# Shaping a minibinder for a Paenibacillus endospore appendage protein

Target sequence: MSCSSSTSNCCQQPIVSVCLAQQDYHLAGSAAVSASTLFGPNPAPVAASGLVSNTSTNSAAITFTFRRGATIVATLAAVASGQTRSFVVPGFTSISATATLGSAVAELCMTEFFRTAV

Starting binder sequence: SLLESFEVFKDNPNLLDDYRKMMQEMLDKYPDEFAEVGFDESMIDIAEGNFAKMLKRRFPGDESFESLPFYHN

Modelled complex:
Amino acid sequence: MSCSSSTSNCCQQPIVSVCLAQQDYHLAGSAAVSASTLFGPNPAPVAASGLVSNTSTNSAAITFTFRRGATIVATLAAVASGQTRSFVVPGFTSISATATLGSAVAELCMTEFFRTAV
Amino acid sequence: SLLESFEVFKDNPNLLDDYRKMMQEMLDKYPDEFAEVGFDESMIDIAEGNFAKMLKRRFPGDESFESLPFYHN
Repeated sequence: MSCSSSTSNCCQQPIVSVCLAQQDYHLAGSAAVSASTLFGPNPAPVAASGLVSNTSTNSAAITFTFRRGATIVATLAAVASGQTRSFVVPGFTSISATATLGSAVAELCMTEFFRTAV
Repeated sequence: SLLESFEVFKDNPNLLDDYRKMMQEMLDKYPDEFAEVGFDESMIDIAEGNFAKMLKRRFPGDESFESLPFYHN
């Protein structure tokens, strides 16, 4: 029996999320209470690939931290003002960022890969 | 750390090839982690096409990125 484009019958379709809309995140600095959540927490882990940018007008550096639950699984440390970096990270539920100076601006755009919950 | 990353420079002519290499290396290194979320080798083209779209949106009008295949429309 041939598969269809639906998730019923004989195939299980992998789930691909589209790129999240690019968002500017205004960061207050390096203090733990000033860390901004950029993604999640998601109840289930996802993989993602994408770009982060530091578009600050000051000299702030931005650190992006990927967590699975409470556990850090990846860190993009000290992304410099004006820098763009690619990333690929499997198995995380949240992304947060801190900056070395206030008024920093972070940008995030990514493709998520996850299995659909009903 | 479960991460691969590289700095994006607008003058890198191999950017998509570097990205594909990075994705394949990550998939080879962490197959169980990617399998848990439903990502396999068949999705690398999707990830690459979206990455090209992200580059074109991030750096509009840059000739290095205007020629990237797939999602430039």

The target is an endospore appendages core domain-containing protein from Paenibacillus, possibly a single domain of it, and the site consists mostly of β-strands. A short strand of the 73-residue binder pairs with target Thr84 through Val88. Helices 1 and 2 cover target Ala47, Ser49, Val88 and Pro90, while helix 3 lies across target Leu51, Thr111 and Phe113.

All structures and binding outcomes here are computational predictions, with no experimental measurements behind them. A script chooses the swaps, and each mutant is built from and compared with the incumbent, the best design so far.

## Helix 2 and the N-terminal strand

What happens with Ala35Leu and Gly38Ser? They are predicted to impair binding severely. Ala35, in helix 2, makes a backbone hydrogen bond to target Arg115, which loop residue Gly38 just brushes. The mutant cannot be placed reliably, so its contacts are unknown; this corner may need small residues.

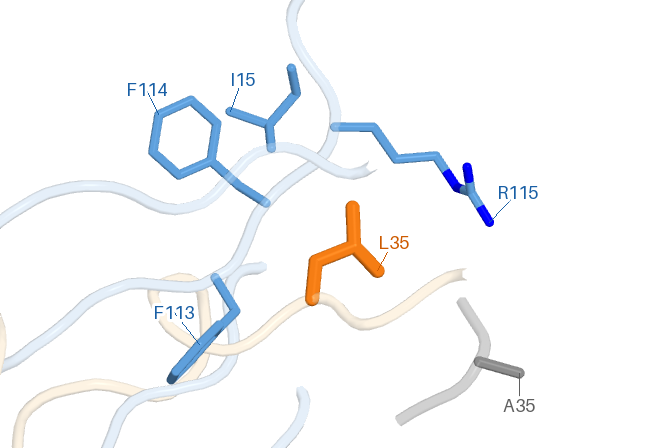
Ala35Leu is laid onto the incumbent's pose near target Phe113 and Arg115, with the old side chain gray, the new one orange and target residues blue. These views use one predicted model apiece and draw its polar contacts as dashes; the text goes by what most predictions agree on, which may be fewer bonds.

How do Leu2Lys and Val37Met fare? This mutant is expected to be a stronger binder and becomes the incumbent. Lys2 keeps leucine's contacts with target Val73 and Pro90. Met37, in helix 2, still rests against target Pro45, Val46 and Ala47 and adds a backbone hydrogen bond to target Phe114. Flexible methionine may seat the helix better, though either swap could contribute.

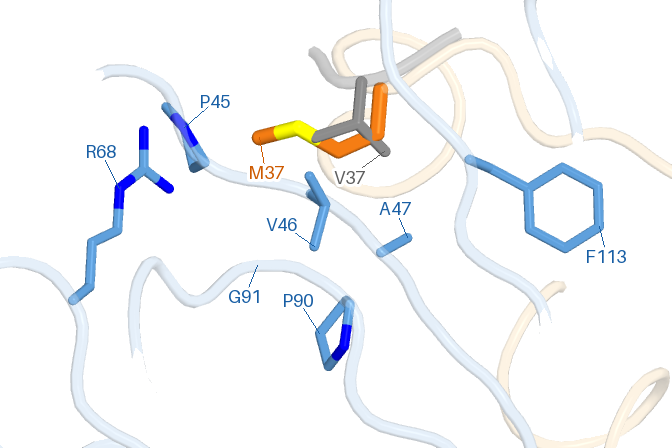
Val37Met is shown with target Pro45, Val46 and Ala47.

What follows from Ser5Gln and Val8Tyr? The pair is predicted to weaken binding greatly, and no dependable pose emerges. In the incumbent, Ser5 hydrogen-bonds to target Arg85 and the backbone of target Ser86, while Val8 pairs with target Thr84. Larger side chains may crowd this close approach between strands.

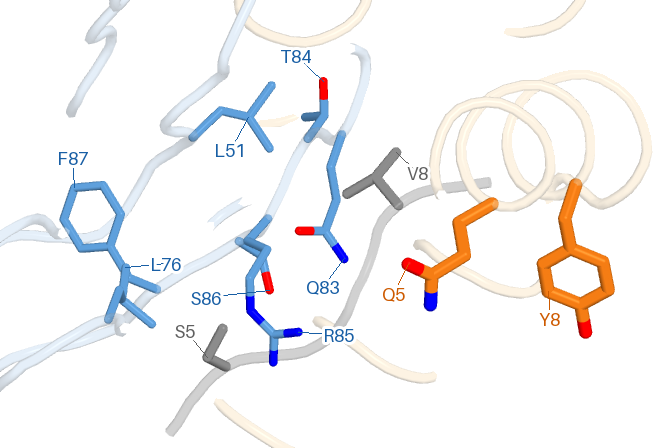
Ser5Gln and Val8Tyr are laid onto the incumbent's pose beside target Thr84, Arg85 and Ser86.

## Helix 3 and the strand pairing

What do Asn50Thr and Phe51Met do in helix 3? They are predicted to impair binding. Thr50 preserves asparagine's hydrogen bond to target Thr111. Phe51 lies against target Leu51 and Ser86, whereas Met51 meets target Gly50 and Leu51, and Met37 loses its backbone bond. A broad ring may fill this space better.

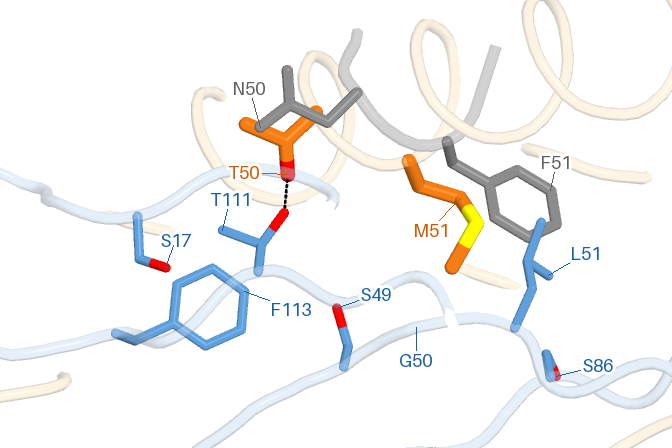
Phe51Met and Asn50Thr appear with target Leu51, Ser86 and Thr111.

How does the strand respond to Ser5Asn and Phe6Pro? A much weaker binder is expected. Asn5 now bonds to the backbone of target Val88, and Pro6 keeps the hydrogen bonding to target Ser86 but loses phenylalanine's packing there. Lys2 also lets go of the target. Proline, which lacks a backbone NH, may distort the strand.

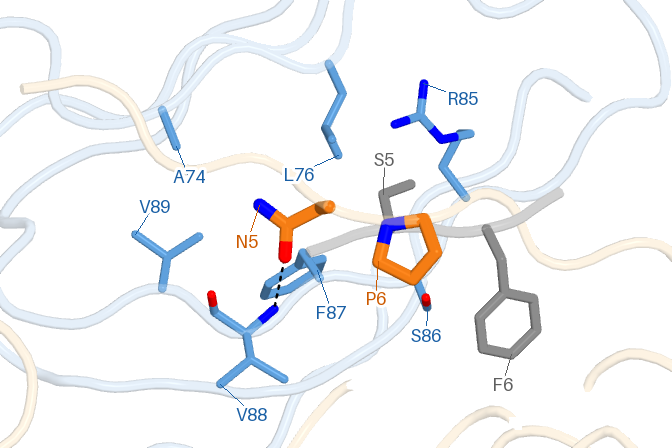
Ser5Asn and Phe6Pro are shown along target Arg85 through Val89.

What about Met22Ser and Phe59Asn? Predicted binding is about the same, so the incumbent stays. Met22, in helix 1, rests on target Phe87 and Val88, while serine only grazes the latter. Loop position 59 gives up a faint contact with target Thr84. A new salt bridge from Arg58 to target Glu107 may offset these losses.

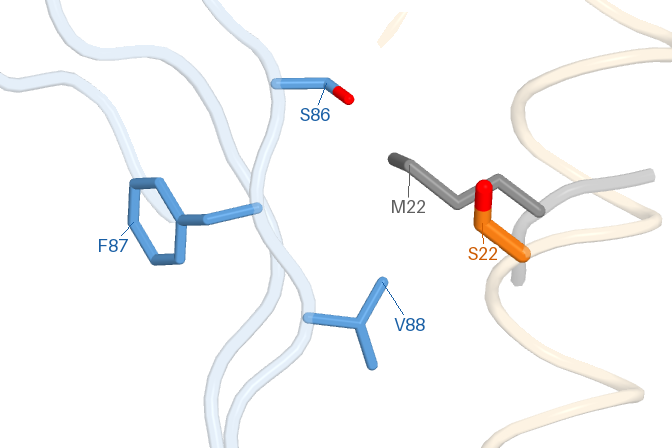
Met22Ser appears beside target Ser86, Phe87 and Val88.

Where do Glu4Leu and Glu63Pro lead? They are predicted to improve binding, and both are carried forward. Strand position 4 keeps its backbone bond to target Val88, position 63 in helix 4 still has no lasting target contact, and Arg58 gains packing against target Ser53. The contacts explain little; removing negative charge or steadying the fold might help.

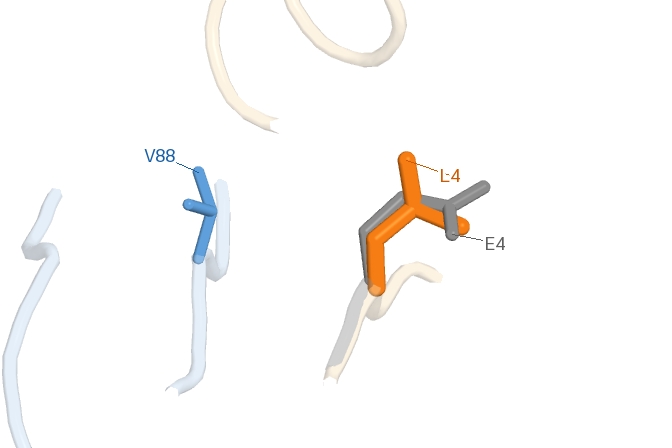
Glu4Leu is shown with target Val88.

What comes of Leu4Trp and Arg58Ser? This mutant is expected to be a far weaker binder. Trp4 retains the backbone bond to target Val88. Arg58 reaches from helix 3 to hydrogen-bond with target Ser53 and Thr84, but serine merely skims target Gln22 and Leu51. Lost reach is a plausible cause, although tryptophan's bulk may also matter.

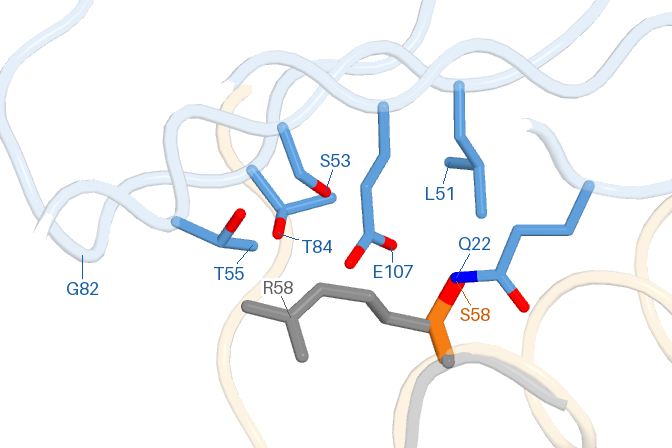
Arg58Ser appears among target Gln22, Leu51, Ser53 and Thr84.

How do Met43Val and Phe59Val compare with the incumbent? The swaps are predicted to weaken binding. Val43, in helix 3, keeps methionine's contact with target Phe113 and adds target Ile15, while Val59 no longer brushes target Thr84. These local changes hardly explain the result, but Ala35 also loses its bond to target Arg115.

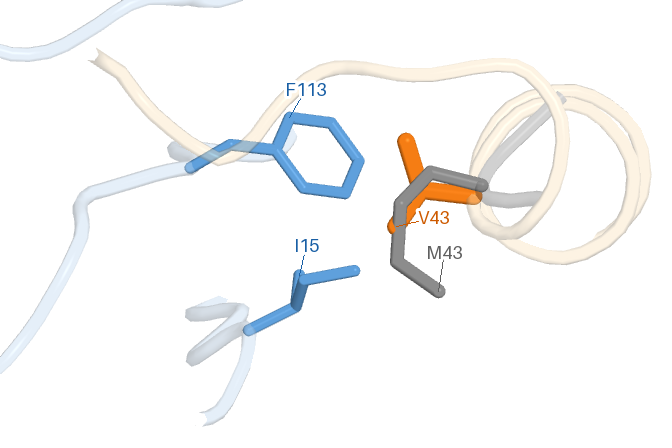
Met43Val is shown with target Ile15 and Phe113.

What is the effect of Leu4Ile and Glu7Asp in the strand? A weaker binder is expected. Ile4 still pairs with target Val88. The shorter Asp7 keeps a hydrogen bond to target Gln83 but moves its packing to target Arg85, forming a salt bridge. An exposed ion pair may be worth too little to offset aspartate's poor fit in strands.

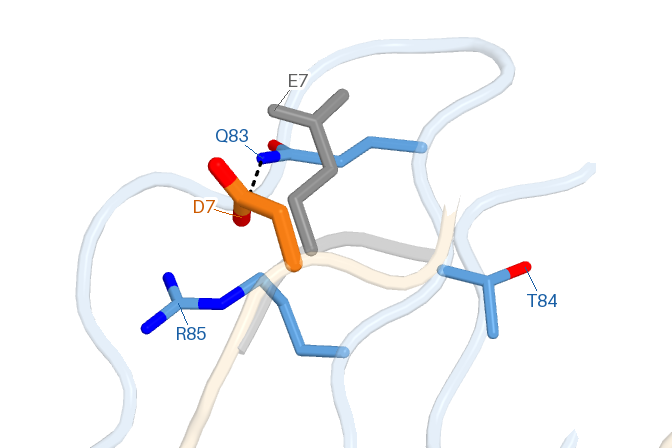
Glu7Asp appears alongside target Gln83, Thr84 and Arg85.

What do Ile46Gln and Ala52Leu bring to helix 3? They are predicted to strengthen binding, making this mutant the incumbent. Gln46 reaches target Ile15, where isoleucine had no steady contact; position 52 remains off the interface. Val8 and Met22 gain packing against target Ser86, while Met43 leaves target Phe113. The binder may settle differently, but neither swap can be credited alone.

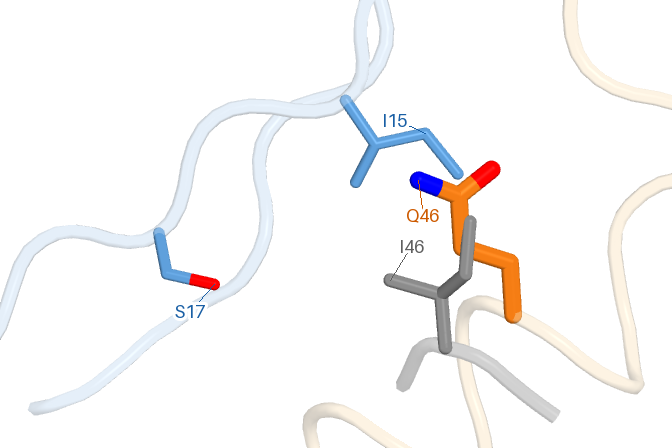
Ile46Gln is shown near target Ile15 and Ser17.

## The hydrophobic face and its rim

What happens with Phe34Asp and Phe39Ala? They are predicted to impair binding drastically, leaving no trustworthy pose. Phe34, in helix 2, covers target Ala47, Val88 and Pro90, and loop residue Phe39 meets target Phe113. A carboxylate and a methyl group are probably poor substitutes for rings on this nonpolar surface.

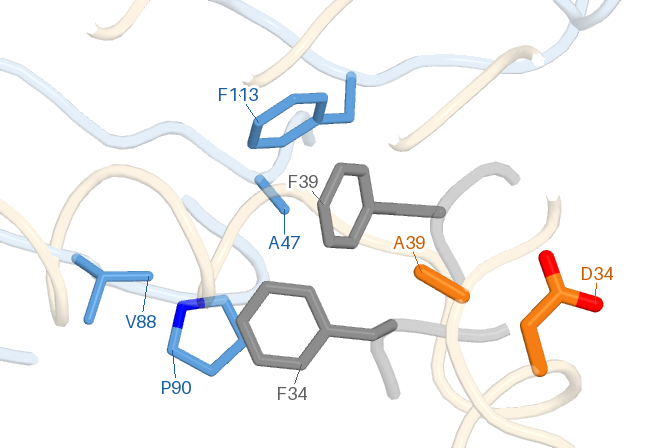
Phe34Asp and Phe39Ala are laid onto the incumbent's pose with target Ala47, Val88, Pro90 and Phe113.

How do Met22Tyr and Met37Leu turn out? The mutant is expected to be a much weaker binder. Tyr22 adds a hydrogen bond to the backbone of target Val88 but leaves target Ser86. Leu37 packs as methionine does, yet lacks the backbone bond to target Phe114, and Lys2 detaches. Less adaptable side chains may shift the binder's seating.

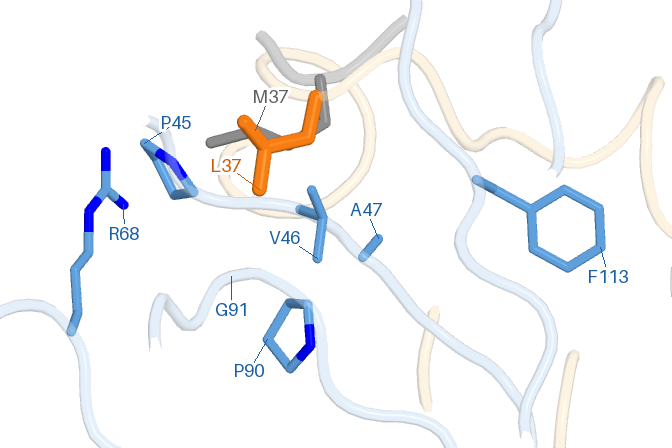
Met37Leu appears with target Pro45, Val46 and Ala47.

And Ser5His with Tyr30Thr? Together they are predicted to weaken binding sharply, and the mutant's position on the target is uncertain. Loop residue Tyr30 only grazes target Pro90, whereas Ser5 bonds to target Arg85 and Ser86. As with glutamine and asparagine, a larger residue may not fit at position 5, though each comes with a second swap.

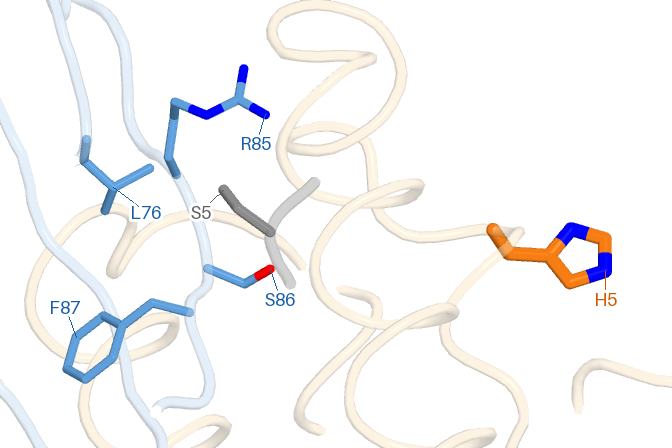
Ser5His is laid onto the incumbent's pose near target Leu76, Arg85, Ser86 and Phe87.

What do Glu36Lys and Ser42Ala change? Predicted binding holds roughly level, and the incumbent remains. Glu36, in helix 2, brushes target Arg68 and Arg115; lysine brushes only the latter. Position 42, in helix 3, loses a marginal touch on target Gln12. Such slight contacts may be why even a charge reversal is tolerated.

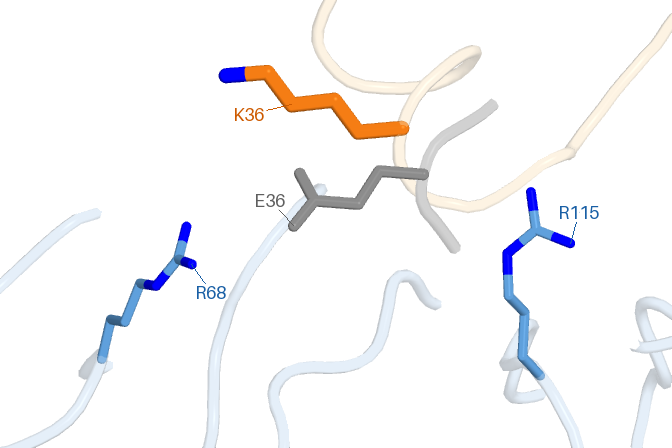
Glu36Lys is shown with target Arg68 and Arg115.

## The N-terminal loop and the helical face

What results from Lys2Met and Phe6Leu? A far weaker binder is expected. Met2 keeps lysine's contacts. Leu6 preserves the hydrogen bonds to target Ser86 but not the ring's packing, and Val8 and Met22 also lose contact there. Together with the proline mutant, this suggests that Phe6 helps organize the patch.

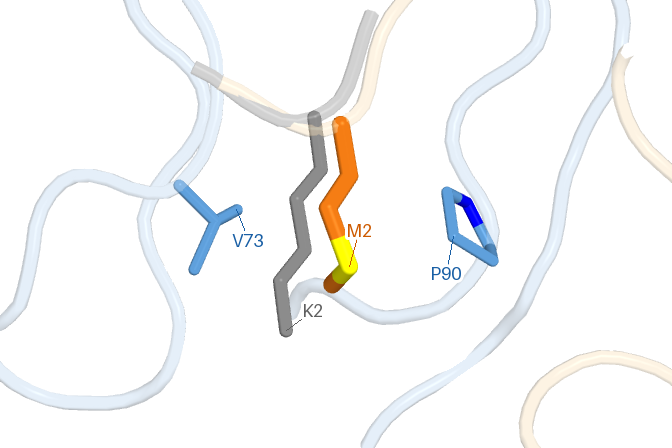
Lys2Met appears beside target Val73 and Pro90.

How does helix 3 take Met43Thr and Ala47Leu? Binding is predicted to be essentially unchanged, so neither is kept. Leu47 extends alanine's contact with target Phe113 to target Thr111, while positions 43 and 46 both lose hold of target Ile15. The gains and losses may cancel.

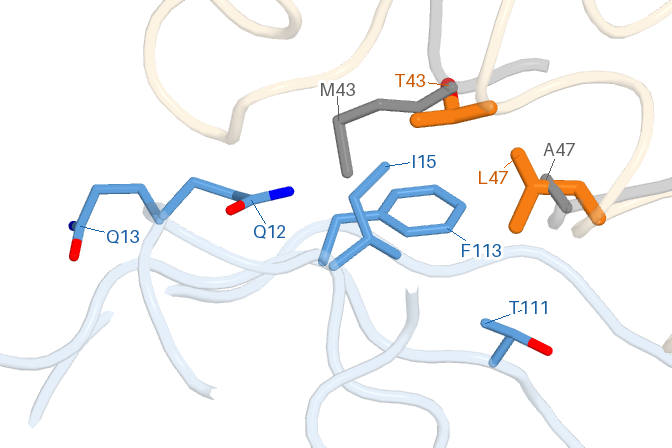
Ala47Leu and Met43Thr are shown with target Ile15, Thr111 and Phe113.

What follows from Lys2Phe and Tyr19Leu? They are predicted to impair binding greatly. Phe2 makes the same contacts as lysine. Tyr19, in helix 1, both touches and hydrogen-bonds to target Ser49, whereas leucine has no hydroxyl and scarcely reaches target Ser86. Losing tyrosine seems the likelier cause, though it is not tested alone.

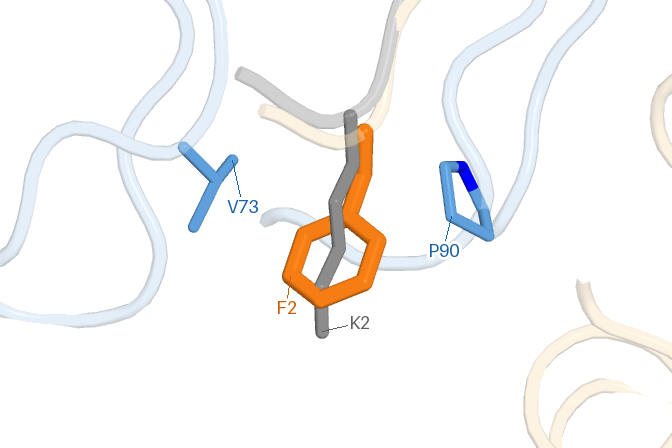
Lys2Phe appears with target Val73 and Pro90.

## The whole interface

The best design carries Leu2Lys, Glu4Leu, Val37Met, Ile46Gln, Ala52Leu and Glu63Pro, and is expected to be a much stronger binder than the starting design, with a confidently predicted interface.

Its sequence is: SKLLSFEVFKDNPNLLDDYRKMMQEMLDKYPDEFAEMGFDESMIDQAEGNFLKMLKRRFPGDPSFESLPFYHN

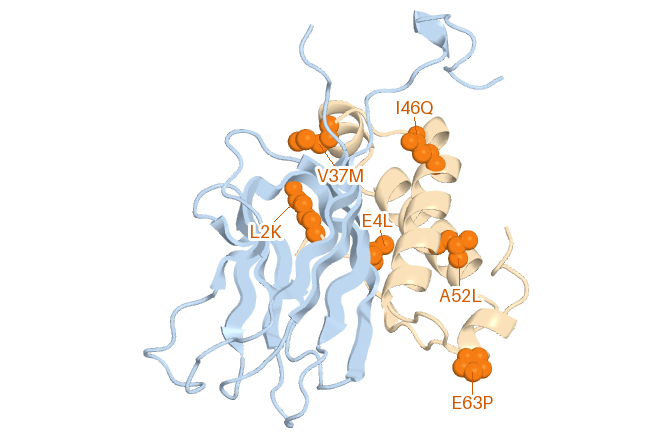
The final complex has the target in pale blue and the binder in pale orange, with side chains that differ from the start as orange spheres.

The predictions favor a binder that pairs its backbone with target Thr84 through Val88 and covers the neighboring sheet with nonpolar side chains. Because swaps come in pairs, preferences at single positions are inferences. Along the binder's strand, they point to leucine at 4, a small hydrogen-bonding serine at 5, an aromatic ring at 6 and glutamate at 7, followed by compact valine at 8.

On the helical face, the predictions favor phenylalanines at binder positions 34, 39 and 51, against target Val88, Phe113 and Leu51 respectively, with flexible methionine at 37 and glutamine at 46. Polar anchors appear to need reach: Tyr19 to target Ser49, and Arg58 to target Ser53 and Thr84. Binder positions 36 and 42 look more forgiving. The changes to avoid are added bulk at 5 and 8 or at 35 and 38, proline in the strand, charge in the nonpolar patch, and shortening of the polar anchors.